Target: the Obg domain of GTPase Obg from Acetivibrio thermocellus.

Target sequence: MFVDRARIYIKAGDGGDGAISFHREKYISKGGPDGGDGGKGGDVIFVVDEGLRTLQDFRYKTRYRAEDGQNGGSSNCSGRSGEDLIIKVPPGTLVKDEQTGRILADLVKPGKKVVIAKGGKGGAGNQHFATPTRQVPSFAKPGEPGEELWVILELKLL

Starting minibinder sequence: MKKIKVKIESYIEDGELFVVLKMKYRGTILLIFEGKDKKDILEKVKEWKKSKSGKDYNKHFLEEMEKYLQ

All structures and effects described here were computed, by comparing predicted interfaces, and none was measured.

## Candidate 1: I29P

Binder loop residue I29, which only grazed target I20, became proline. The mutation was predicted to weaken binding, so the starting design stayed the baseline. No reliable bound arrangement emerged, and so marginal a contact does not explain why.

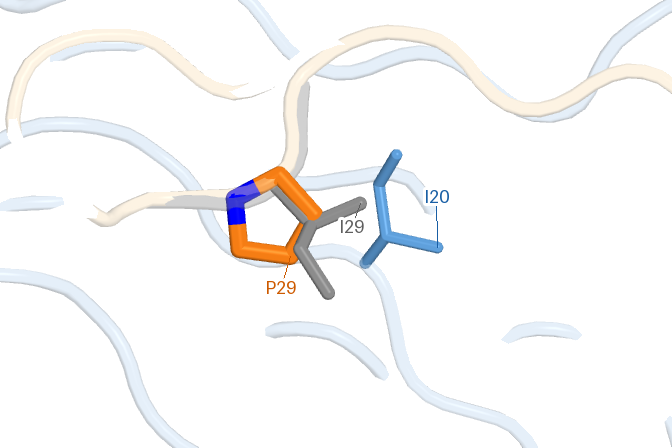
I29P beside target I20, with the old side chain in gray, the new in orange and the target in blue. Only one of the repeated predictions is pictured each time, with dashes for its possible hydrogen bonds; the text follows the consensus of the predictions, so the two can differ.

## Candidate 2: Y25K, I29P, S53D

In the binder, loop residues Y25 and I29 brushed target D17 and I20 respectively, while S53 in helix 2 lay against target F139. The predicted effect was positive, and all three mutations entered the baseline. K25 formed a salt bridge with D17, replacing one from binder R26, and binder D56 gained another with target K141. These charge pairs may account for the gain, though no mutation can be credited alone.

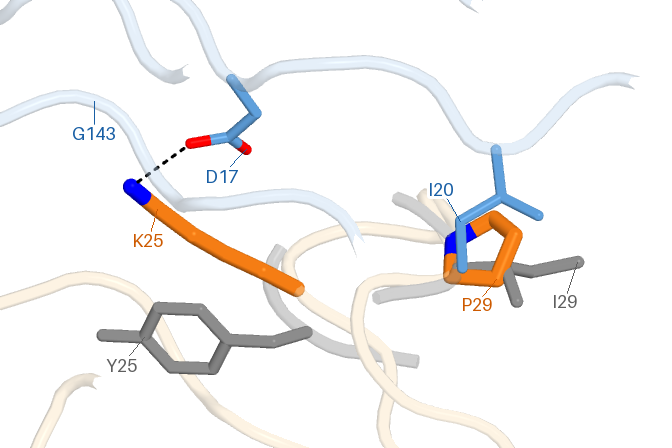
Y25K and I29P with target D17, I20 and G143.

## Candidate 3: F18M, I32Y, K44R

Binder F18 rested on target R134, whose backbone accepted a hydrogen bond from binder K44. In the binder's third strand, I32 touched target I20 and paired backbones with target S138. Together the mutations were predicted to weaken binding greatly. Y32 added contact with target V136, but M18 and R44 disengaged and binder E13 lost its salt bridge to R134. Loosening around that arginine probably contributed.

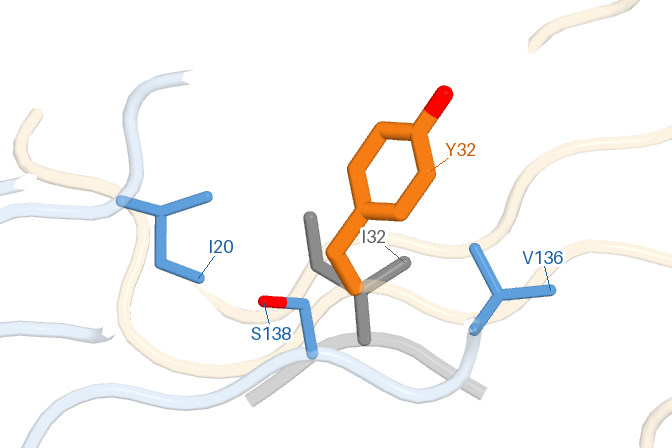
I32Y with target I20, V136 and S138.

## Candidate 4: L30E, D53N, F61G

Binder L30, in strand 3, contacted target D17, A140 and P142. Binder D53 met target F139, and F61 in helix 3 also covered P142. The predicted effect was strongly negative. The binder could not be placed reliably, plausibly because a charge and a glycine stripped the nonpolar cover from P142.

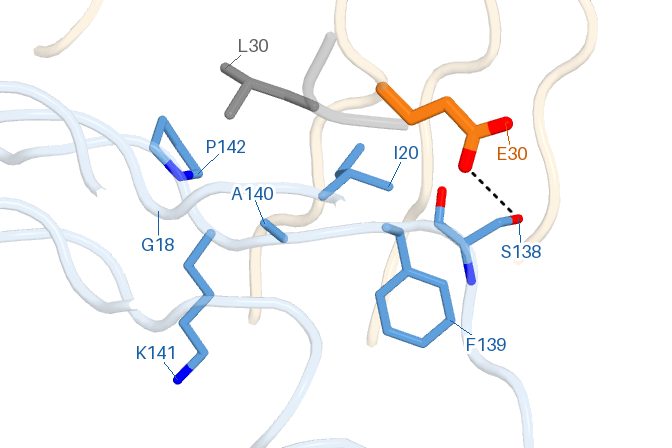
L30E among target G18, I20 and S138 through P142.

## Candidate 5: K2G

Glycine replaced K2, a binder loop residue that scarcely reached target D14. Predicted binding was essentially unchanged, and the baseline was kept. G2 made no lasting contact, suggesting that the lysine had contributed little here.

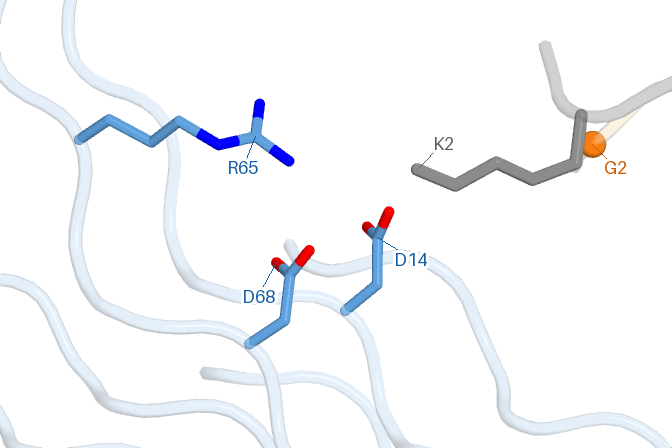
K2G with target D14, R65 and D68.

## Candidate 6: I32Q, D53H, F61G

Binder I32, D53 and F61 sat against target I20, F139 and P142 respectively. Replacing them was predicted to weaken binding sharply. Q32 preserved the strand pairing and H53 also reached target F129, but G61 left P142, and the salt bridge to target K141 disappeared. Loss of the aromatic ring is one likely cause.

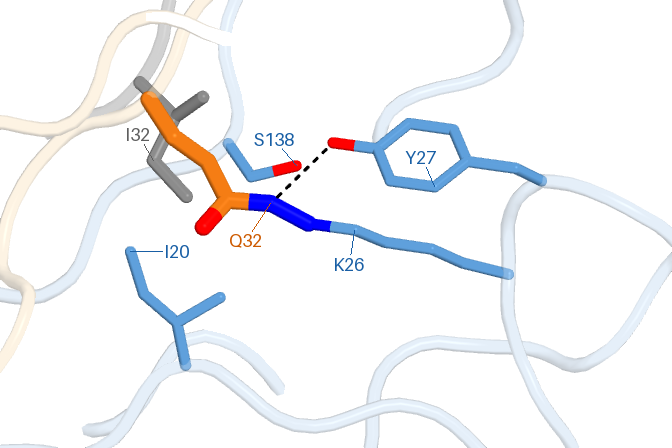
I32Q with target I20, K26, Y27 and S138.

## Candidate 7: K25Q, W48M, D53I

Binder K25 paired with target D17, W48 in helix 1 lay across target P137 and F139, and binder D53 also touched F139. This combination had a large negative predicted effect and gave no dependable complex. Removing both a charge pair and a broad aromatic surface could explain that.

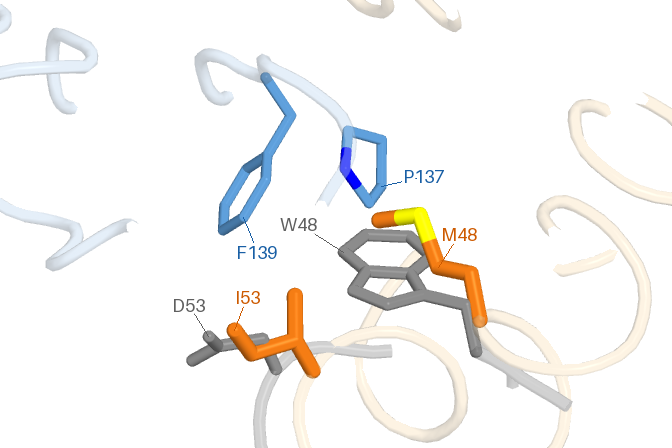
W48M and D53I with target P137 and F139.

## Candidate 8: D56Y

Tyrosine replaced D56 in binder helix 2, the salt-bridge partner of target K141. The predicted effect was negative. Y56 only skimmed the lysine, and binder Y57 lost contact with target P142. A neutral ring was apparently a poor substitute for a complementary charge.

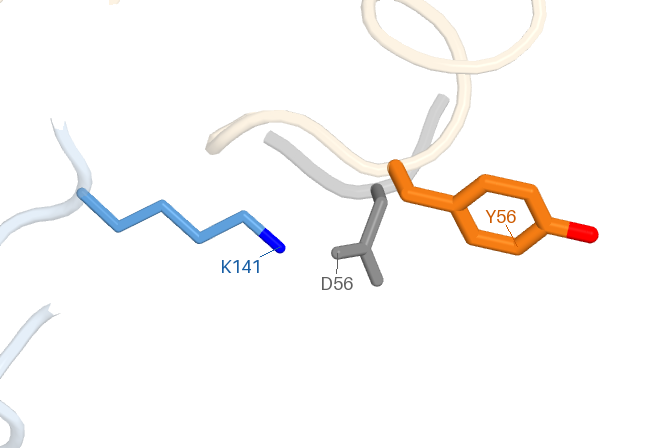
D56Y beside target K141.

## Candidate 9: F61E

Binder F61, whose ring lay on target P142, became glutamate. This mutation alone was predicted to weaken binding severely, leaving no reliable placement. Proline rings pack well against aromatic faces, which a carboxylate presumably could not imitate.

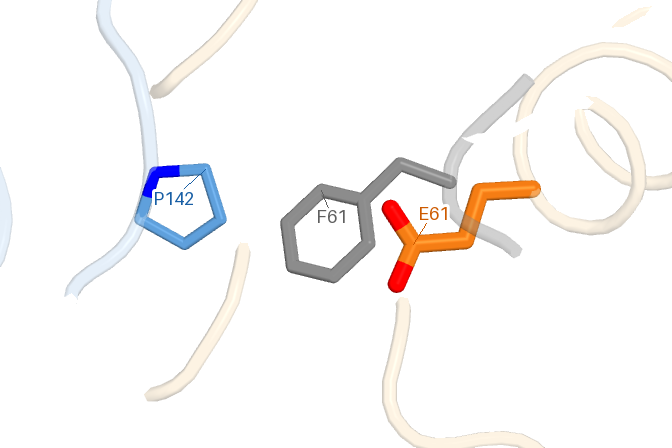
F61E beside target P142.

## Candidate 10: K2R, E13D, K44E

Binder K2 grazed target D14, while binder E13 and K44 held the side chain and backbone of target R134 respectively. The predicted effect was strongly negative. None of the new residues kept a stable contact, and binder F18 also left R134, again pointing to the surroundings of that arginine.

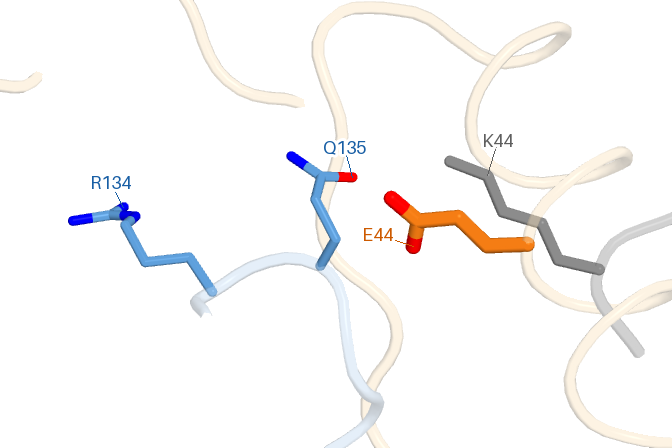
K44E with target R134 and Q135.

## Candidate 11: F18W, L30P, D53E

Binder F18 and D53 touched target R134 and F139 respectively, and binder L30 paired backbones with target A140. The mutations were predicted to weaken binding greatly, and no trustworthy complex resulted. Proline lacks an amide hydrogen and fits strands poorly, so L30P may have broken the pairing, although it was not tested alone.

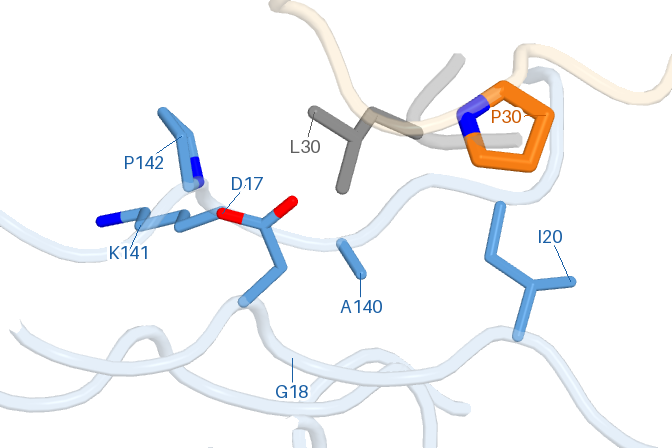
L30P among target D17, G18, I20 and A140 through P142.

## Candidate 12: H60Y

H60, in binder helix 3, had no persistent target contact and became tyrosine. The predicted effect was about neutral, and the mutation was not retained. Y60 likewise stayed off the target, which probably explains the tolerance.

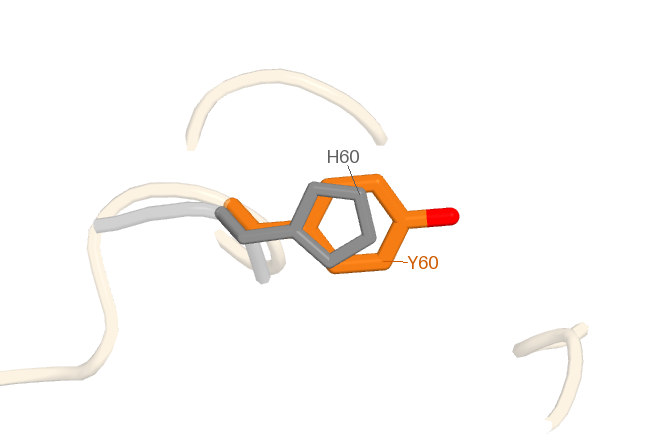
H60Y, with no target residue near enough to draw.

## Candidate 13: K25R, I32F, F61I

Binder K25, I32 and F61 contacted target D17, I20 and P142 respectively. Their replacement was predicted to weaken binding substantially. Each new residue kept that partner, and F32 also reached target F22 and V136, but the binder shifted, losing contacts with target R134 and P137. Extra bulk at binder position 32 may have displaced it.

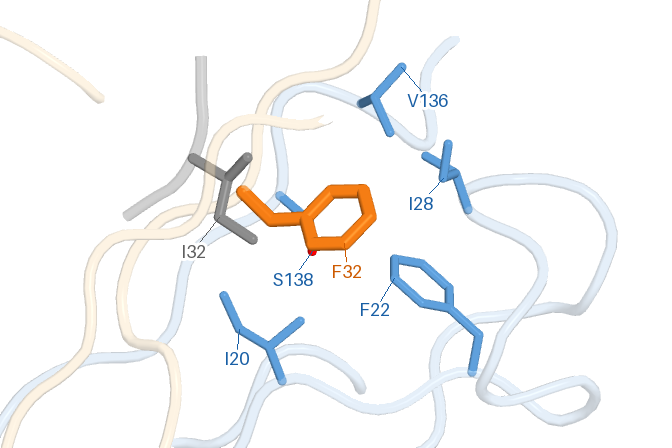
I32F with target I20, F22, I28, V136 and S138.

## Candidate 14: I32Y

Binder I32, lying on target I20 and backbone-paired with target S138, was mutated alone. The predicted effect was negative. Y32 retained the pairing and hydrogen-bonded to target K30, but left I20, and the binder moved so that its E13 and F18 lost target R134. A compact aliphatic side chain seemed to fit better than a ring.

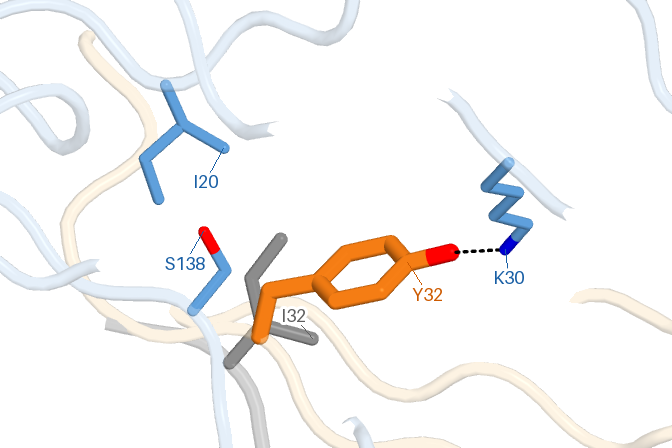
I32Y with target I20, K30 and S138.

## Candidate 15: T28N, L30N, D56W

Binder loop residue T28 hydrogen-bonded to target N71, binder L30 contacted target D17, A140 and P142, and binder D56 paired with target K141. A large negative effect was predicted. N28 lost the hydrogen bond, N30 kept only its backbone pairing, and W56 lay against K141 without a salt bridge. Backbone pairing evidently could not make up for these side-chain losses.

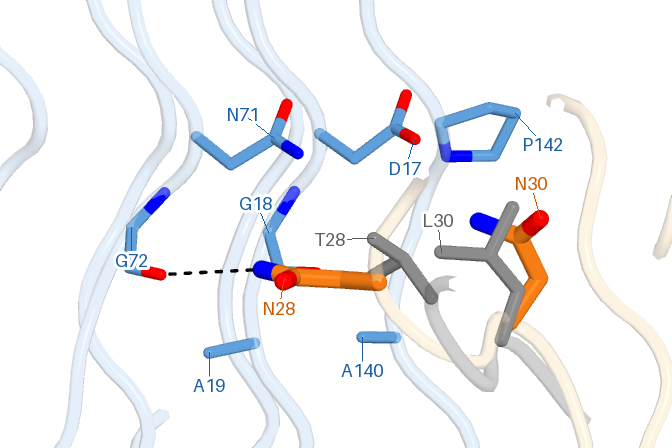
L30N and T28N with target residues including D17, N71, A140 and P142.

## Candidate 16: E13M, M23N, N58E

In the binder, E13 in strand 1 formed a salt bridge with target R134, M23 in strand 2 had no stable contact, and loop residue N58 brushed target P142. The set was predicted to strengthen binding and became the baseline.

M13 lost the bridge, but N23 hydrogen-bonded to target D17, and E58 and binder I4 settled against P142. Binder K25 switched from D17 to target D14, while binder R26 reached the backbone of target G15. This wider network probably outweighed the loss.

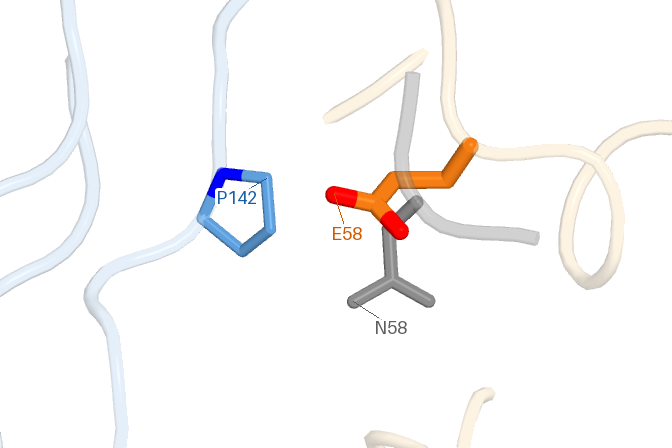
N58E beside target P142.

## Candidate 17: L31Y, I32W, Y57M

Binder strand residues L31 and I32 touched target P137 and I20 respectively. Binder loop residue Y57 lay against target F139 and K141 and hydrogen-bonded to the backbone of target A140. The predicted effect was strongly negative, with no reliable bound structure. Larger rings may have crowded the strand, and methionine lacks tyrosine's hydrogen-bonding hydroxyl.

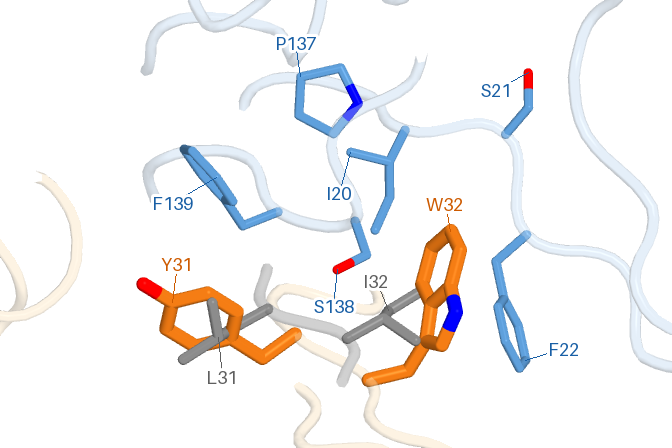
I32W and L31Y with target I20 through F22 and P137 through F139.

## Candidate 18: M13E

Binder M13, which had no lasting target contact, returned to glutamate. This was predicted to strengthen binding and was kept. E13 made no stable contact either, though binder K44 regained its hydrogen bond to the backbone of target R134. Longer-range attraction to the arginine is possible, but direct contacts at position 13 do not explain the gain.

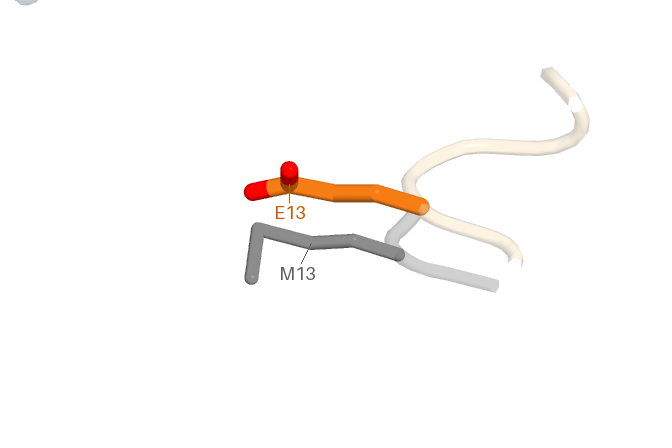
M13E, with no target residue close enough to show.

## The best design and what the target favors

Candidate 18 was best overall, with much stronger predicted binding than the start. It carried M23N, Y25K, I29P, S53D and N58E.

Final sequence: MKKIKVKIESYIEDGELFVVLKNKKRGTPLLIFEGKDKKDILEKVKEWKKSKDGKDYEKHFLEEMEKYLQ

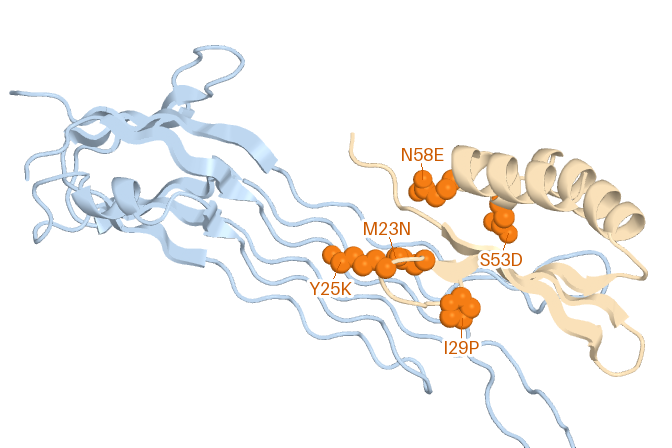
The final complex, with the target pale blue, the binder pale orange and side chains that differ from the start as orange spheres.

The predictions favored a binder strand paired with the backbone of target S138 and A140, carrying aliphatic side chains at L30 and I32. Around it they favored aromatic cover for the target's nonpolar loop residues: binder W48 on target P137 and F139, Y57 on F139, and F61 on P142. Of these rings, only F61 was tested alone.

At the edges, the preferred designs offered polar partners. Binder N23 and T28 met target D17, binder K25 and R26 ended up paired with target D68, and binder E16, E34 and K44 held target R134. Acidic residues were favored at binder positions 13 and 56, although neither kept a stable contact in the final model.

Binder positions 2 and 60 tolerated the single mutations tried. The predictions argued against aromatic bulk at 32, loss of the ring at 61 and, on evidence from combined mutations only, polar residues or proline at 30. Proline at 29 was unfavorable alone and was accepted only alongside other changes.